# A helical minibinder against a ubiquitin-like domain

The starting design is an 86-residue minibinder whose three helices lie against a ubiquitin-like domain-containing protein from *Rhamnella rubrinervis*. All structures and binding effects described here are computed rather than measured.

Starting design: SARRRRLRTANESMARVKSIYRTERSIIRATNASSAIKRMLRKLKRDVAKGERAFNKTRSLRHKAIIILMLLDESEELAEAIRAAQ

Target, possibly one domain of the full protein: MEVPGPASFLQEKQKIKEIANVEEDRNPVLQPRDPKVSIVAKSSNREDEPINVRETQSAAHLRNKISRRWGIFPPSKITLTRLFHAMEDDHLLSDYYVCEGAEVNVVVHVSPR

Modelled complex:
């Protein structure tokens, strides 16, 4: 018995991506090329906060924006989680499937010292 | 209709995610895998359960598909860790 190989995962992911993308093919002229979307920053000790981003911005961009808005310095104290993944600075928000209404969990780390 | 067909495909994919988890669990048990790999399996178990609840709660096909994609990504990371340990 073996785990599924990379090709099997790719095929399954491709199938599901097609479902995610088919529903709303619209006239491209009527949609902005890189629209702002409103995401919800969630934290255990703050009210949910809407934040405007573009999907082509980096996770670092969002982390810095939250850092400034919430007065949390340095920004490295903040970890962003989208669903099940900690977001990496050098990845785009679209790599974590960020879209209109997406919930992003914000974890603020307190240094042991 | 197309929407019903896509919903059925999404449901089958959620079942596939659970099947992959059970396969990875069986292999990890049978091969006496490292504690690091066992921790990854425990995390995947929690995330599959959480993901299934979210999947059933949303009515959006797009959101259902996103949940599946993220669970497949995590499952693939575990599969790679299992293979690398051989």
């Amino acid at each position: 018995m073996e785990v599924p190989g990379p090709a099997s995962f790719l095929q399954e992911k491709q199938k599901i991506k097609e479902i995610a993308n088919v529903e709303e093919d619209r006239n491209p002229v009527l949609q902005p090329r890189d629209p702002k979307v409103s995401i919800v920053a969630k934290s255990s000790n703050r009210e949910d906060e809407p934040i405007n981003v573009r999907e082509t911005q980096s996770a670092a961009h969002l982390r810095n924006k939250i850092s400034r808005r919430w007065g949390i310095f340095p920004p490295s104290k903040i970890t962003l989680t989208r669903l099940f993944h900690a977001m990496e600075d050098d990845h785009l928000l679209s790599d974590y499937y960020v879209c209109e209404g997406a919930e992003v969990n914000v974890v603020v780390h307190v240094s042991p010292r | 209709s197309a929407r019903r067909r896509r919903l059925r495909t999404a449901n089958e994919s959620m079942a596939r995610v659970k099947s992959i988890y059970r396969t990875e669990r069986s292999i990890i048990r049978a091969t006496n895998a490292s504690s690091a790999i066992k921790r990854m399996l425990r995390k995947l178990k929690r995330d599959v359960a959480k993901g299934e609840r979210a999947f059933n709660k949303t009515r959006s096909l797009r959101h259902k598909a996103i949940i599946i994609l993220m669970l497949l990504d995590e499952s693939e990371e575990l599969a790679e860790a299992i293979r690398a340990a051989q």

Binder helices 1 and 3 flank the helical stretch from target F9 to V22 and reach the target's N-terminus. Binder L69 sits among target K13, I16, K17 and Y97, while binder D73 and E76 form salt bridges to K13. Helices 2 and 3 also meet the target loop from R82 to H85. Each mutant is made from the best design so far and compared with it, and substitutions always refer to the binder.

## The target's helical face and adjoining loops

T9I is predicted to be neutral. Threonine and isoleucine both rest against target K15 and I19, so the more hydrophobic side chain finds no new partner. T9 stays.

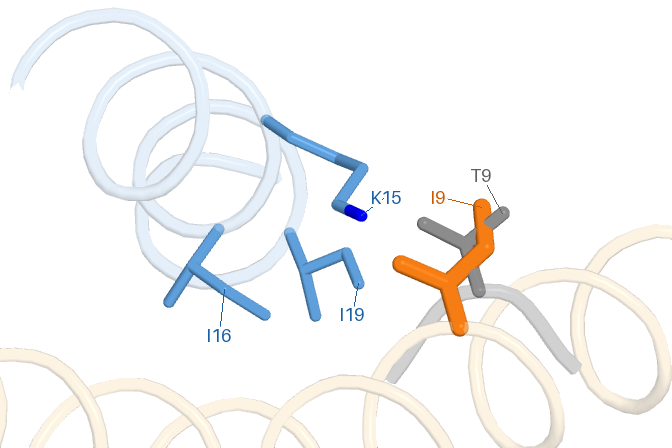
T9I beside target K15, I16 and I19, with the old side chain gray, the new one orange and target residues blue. Here and below, any dashes link polar atoms that lie close in one sampled model; the text counts only contacts that most of the models share.

A54K/I66F is also predicted to be neutral and is not kept. Binder F66 lies against target A20, Y97 and C99, where isoleucine made only glancing contacts, and K54 grazes target L83, where alanine had no steady partner. The contacts do not explain why the fuller packing brings no gain.

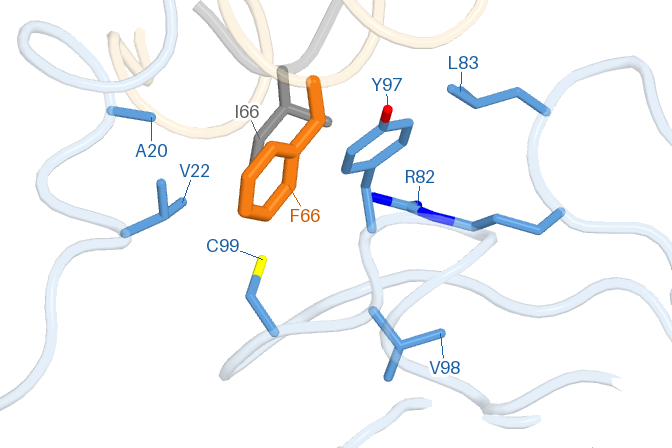
I66F among target A20, L83, Y97 and C99.

The mutant L69W/E76L is predicted to be deleterious and is discarded. Tryptophan keeps leucine's contacts with target K13 and K17 but loses I16 and Y97, suggesting a poor fit. Binder L76 still meets target F9 but cannot form the salt bridge to K13. Either loss could be responsible.

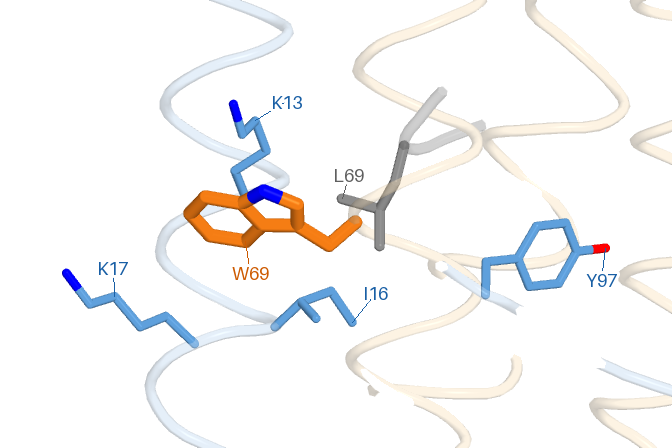
L69W among target K13, I16, K17 and Y97.

H63D is predicted to be strongly beneficial, and this mutant becomes the best design so far. Histidine had no steady target contact, whereas aspartate rests against target L83. Binder I66 and I67 also gain contacts with target L83 and F84, respectively. The short side chain may let this part of helix 3 settle against the loop.

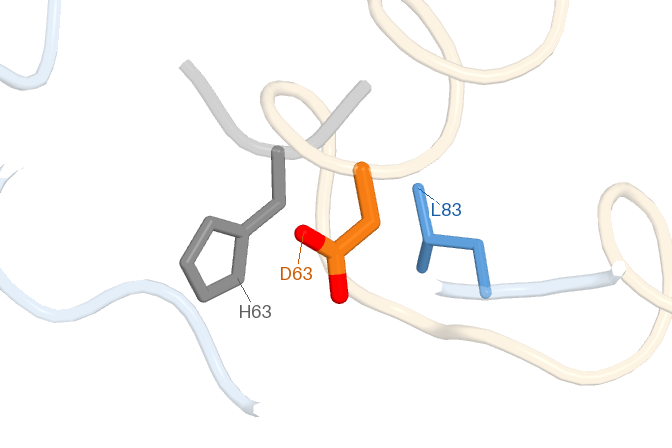
H63D beside target L83.

On this new background, T9I is again predicted to be neutral. Its target partners remain K15 and I19, and threonine is retained.

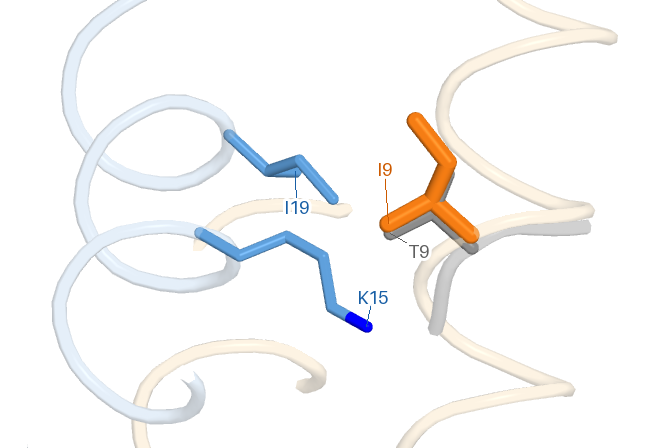
T9I beside target K15 and I19.

E24L/I66F is predicted to be beneficial, and both substitutions are carried forward. At position 66, the aromatic ring keeps target Y97 and trades L83 for A20 and C99, spanning the target's helix and a loop. Position 24 only skims the target before and after, and a few contacts with target V3 and P4 disappear elsewhere. The ring is a plausible contributor, but its earlier neutral result alongside A54K suggests that the accompanying residues matter.

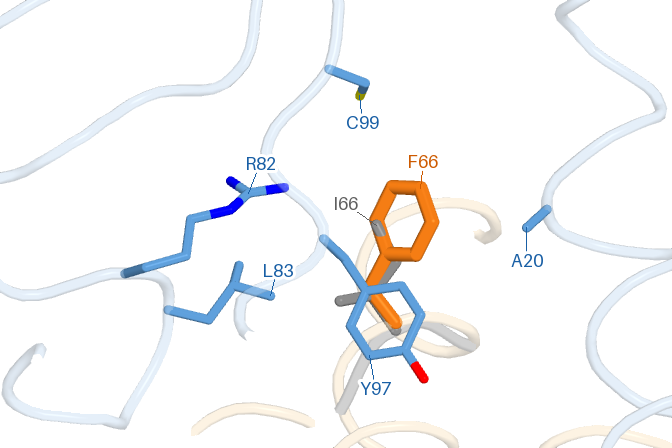
I66F with target A20, R82, L83, Y97 and C99.

## Around target I19 and K13

The pair A65L/E76L is predicted to be deleterious and is dropped. Leucine at 65 meets the same target residues as alanine, I16, I19 and A20, but binder R62 and F66 lose contact with A20, perhaps through crowding. Binder L76 adds target P6 to its contact with F9 while giving up the K13 salt bridge. Both mutants containing E76L fare worse, which suggests that the bridge matters, though neither isolates it.

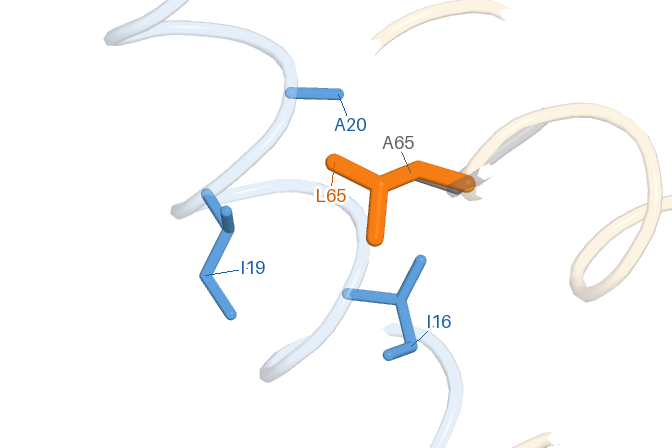
A65L facing target I16, I19 and A20.

R6F/D47T is likewise predicted to be deleterious and is not kept. Arginine's long chain reaches target I19 and V22, but phenylalanine reaches only I19. Position 47 touches target F84 either way, and binder A54 gains contact with it. The lost V22 contact may contribute, as may the removal of two charges.

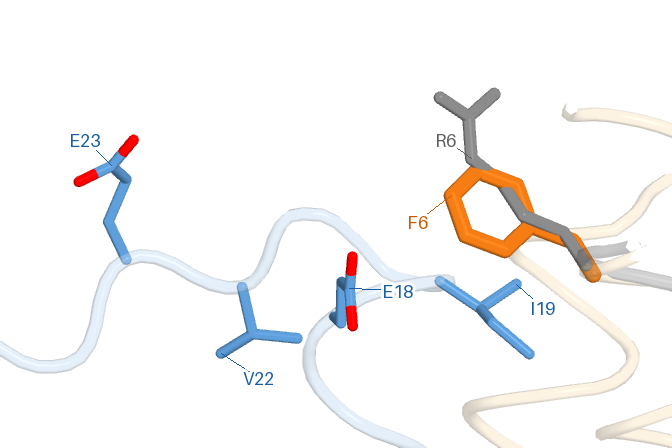
R6F near target E18, I19, V22 and E23.

Applied to the design carrying L24, D63 and F66, T9I is predicted to be neutral. Contacts with target K15 and I19 are unchanged, and T9 remains.

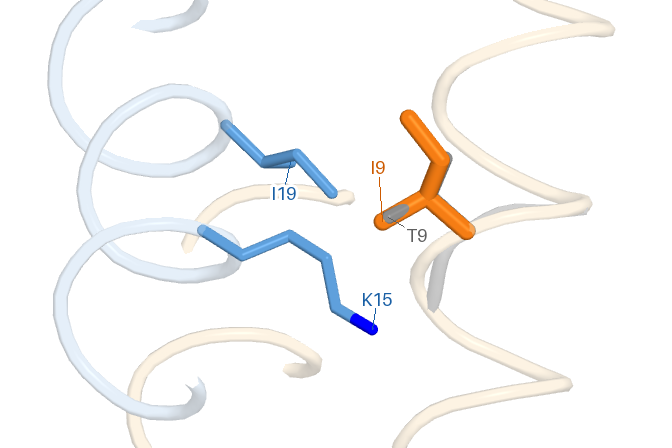
T9I next to target K15 and I19.

G51R/D73G is predicted to be strongly deleterious and is rejected. Glycine at 73 removes a salt bridge to target K13 and a hydrogen bond to target Y97, and it generally destabilizes helices. At 51, where glycine only brushed target F84, arginine hydrogen-bonds to target H85. Meanwhile binder D47, K50 and I67 all lose F84, so the added bulk may disturb how the loop sits.

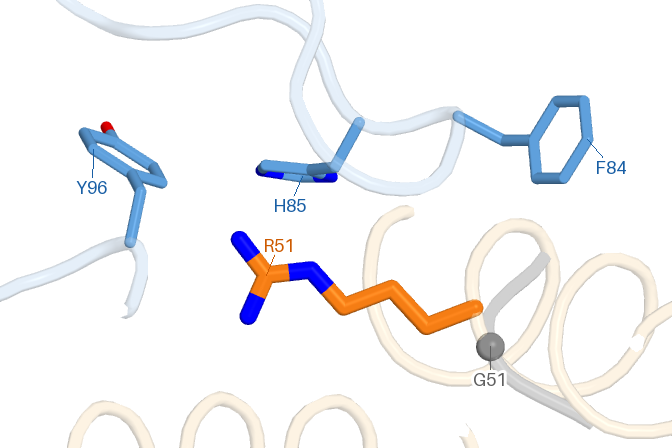
G51R near target F84, H85 and Y96.

R6K/R83Y is predicted to be neutral, so neither substitution is adopted. Lysine retains target I19 but not V22. Tyrosine replaces arginine's hydrogen bond to the backbone of target P4 with one to the backbone of V3, and also leans against V3. These changes may offset each other or simply matter little.

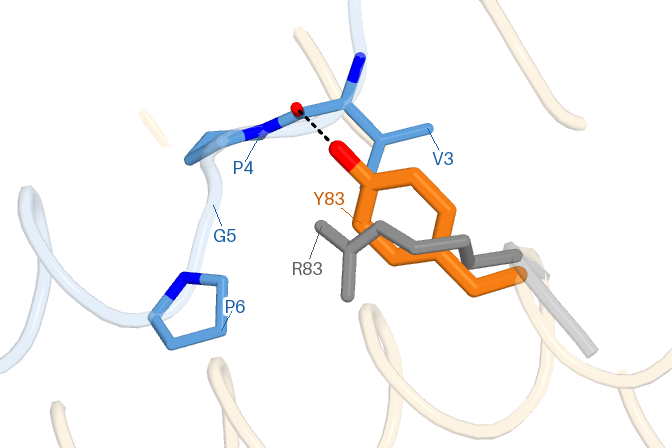
R83Y alongside target V3, P4, G5 and P6.

## Around target L83 and I16

The mutant D63E/L72Y is predicted to be strongly deleterious and is set aside. Glutamate, one methylene longer than aspartate, leaves target L83 for a salt bridge with R82 and contacts with C99 and A102. Binder I67 loses target F84, and binder A65 loses target I16. Tyrosine at 72 keeps leucine's target partners, E12 and K13, though its bulk could also carry a cost. A new salt bridge evidently does not guarantee a better design.

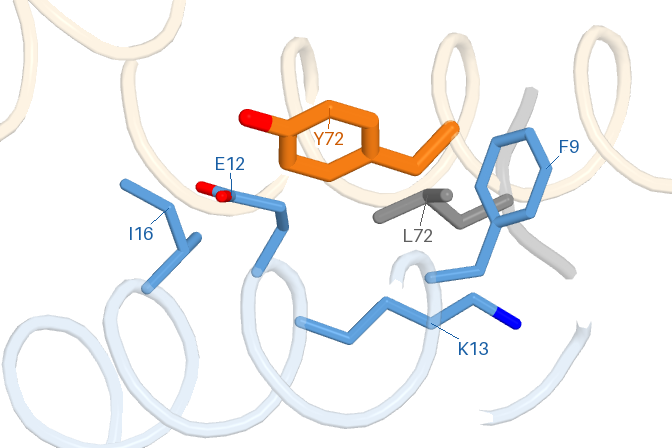
L72Y among target F9, E12, K13 and I16.

A10L/A54K is predicted to be beneficial, and both substitutions join the best design so far. Each alanine scarcely reached the target. Now binder L10 covers target I16 and I19, binder K54 lies against target L83, and binder S13 gains target I16 as A65 loses it. Leucine suits this hydrophobic patch, and A54K was earlier part of a neutral pair, but lysine makes fuller contact here, so either could contribute.

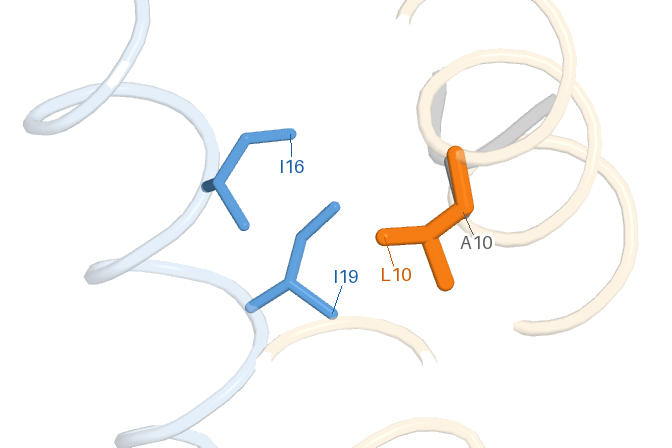
A10L facing target I16 and I19.

R62K/L69V is predicted to be strongly deleterious and is discarded. Lysine keeps target A20 and shifts from E23 to E24, but lacks arginine's hydrogen bond to the backbone of target E100. The shorter valine keeps target I16 and K17 but no longer reaches K13 or Y97. Even conservative substitutions can remove contacts that depend on length and shape.

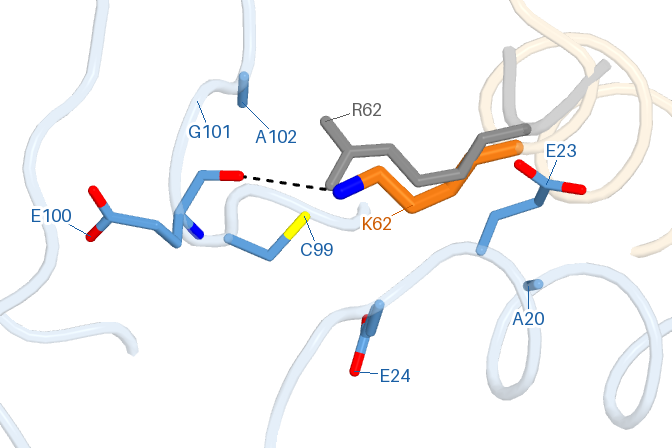
R62K near target A20, E23, E24 and E100.

Together, T9I/S26D is predicted to be neutral and is not carried forward. Position 9 still meets target K15 and I19, and aspartate at 26 touches target M1 just as serine does.

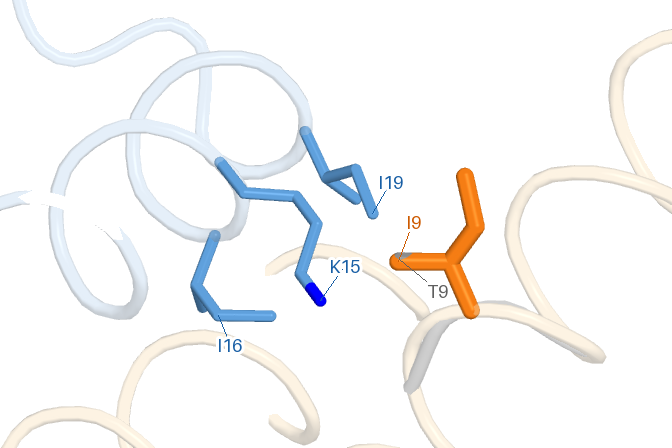
T9I with target K15, I16 and I19.

L69D/E74I is predicted to be strongly deleterious and is rejected. Aspartate stays against target I16 and Y97 but loses K13 and K17. It hydrogen-bonds to Y97, while binder D73 loses its own bond to that residue. Position 74 only grazes target H85 in either form, so the likelier cause is a charge placed where leucine supplied hydrophobic packing.

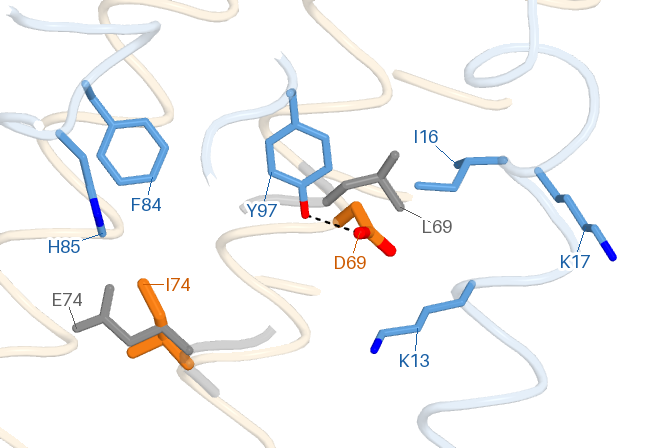
L69D/E74I with target K13, I16, K17, F84, H85 and Y97.

L61Y/I68Q is predicted to be neutral and is not adopted. Position 61 remains at the fringe of target I19, while glutamine at 68 makes less contact with target I16 than isoleucine does. Binder R6 and T9 lose target V22 and K15, respectively, suggesting some tolerance along this edge.

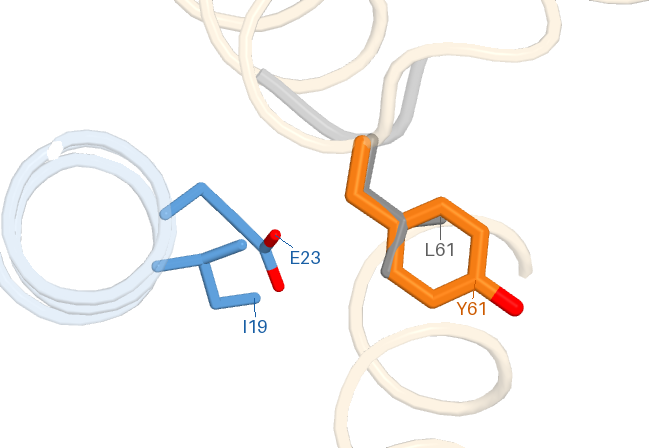
L61Y near target I19 and E23.

## The whole interface

The best design overall carries A10L/E24L/A54K/H63D/I66F. Relative to the start, this combination is predicted to be strongly beneficial, and its interface is modelled with confidence.

Final design: SARRRRLRTLNESMARVKSIYRTLRSIIRATNASSAIKRMLRKLKRDVAKGERKFNKTRSLRDKAFIILMLLDESEELAEAIRAAQ

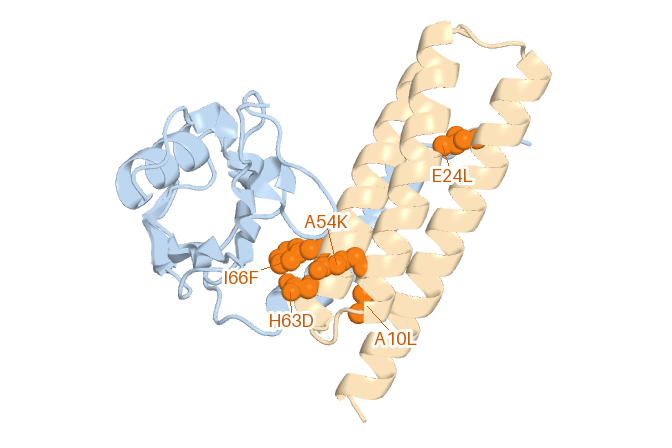
The final complex, with the target pale blue, the binder pale orange and the side chains of A10L/E24L/A54K/H63D/I66F as orange spheres.

The predictions favor a binder that covers the target's hydrophobic helical face while staying close to its L83 and F84 loop. The clearest preference is for aspartate at binder position 63, beside target L83, the only gain traced to a single substitution. Paired substitutions support leucine at 10 against target I16 and I19 together with lysine at 54 against L83, and phenylalanine at 66 against target A20, Y97 and C99 together with leucine at 24.

They also favor keeping leucine at binder position 69 to span target K13 to Y97, acidic residues at 73 and 76 to pair with K13, and arginine at 62 to reach the backbone of target E100. Extra hydrophobicity at position 9 offers no predicted gain. The changes to avoid, all inferred from paired substitutions, are a larger, smaller or charged residue at 69, loss of the salt bridges to target K13, a longer acid at 63, added bulk at 51, 65 or 72, and R6F combined with D47T.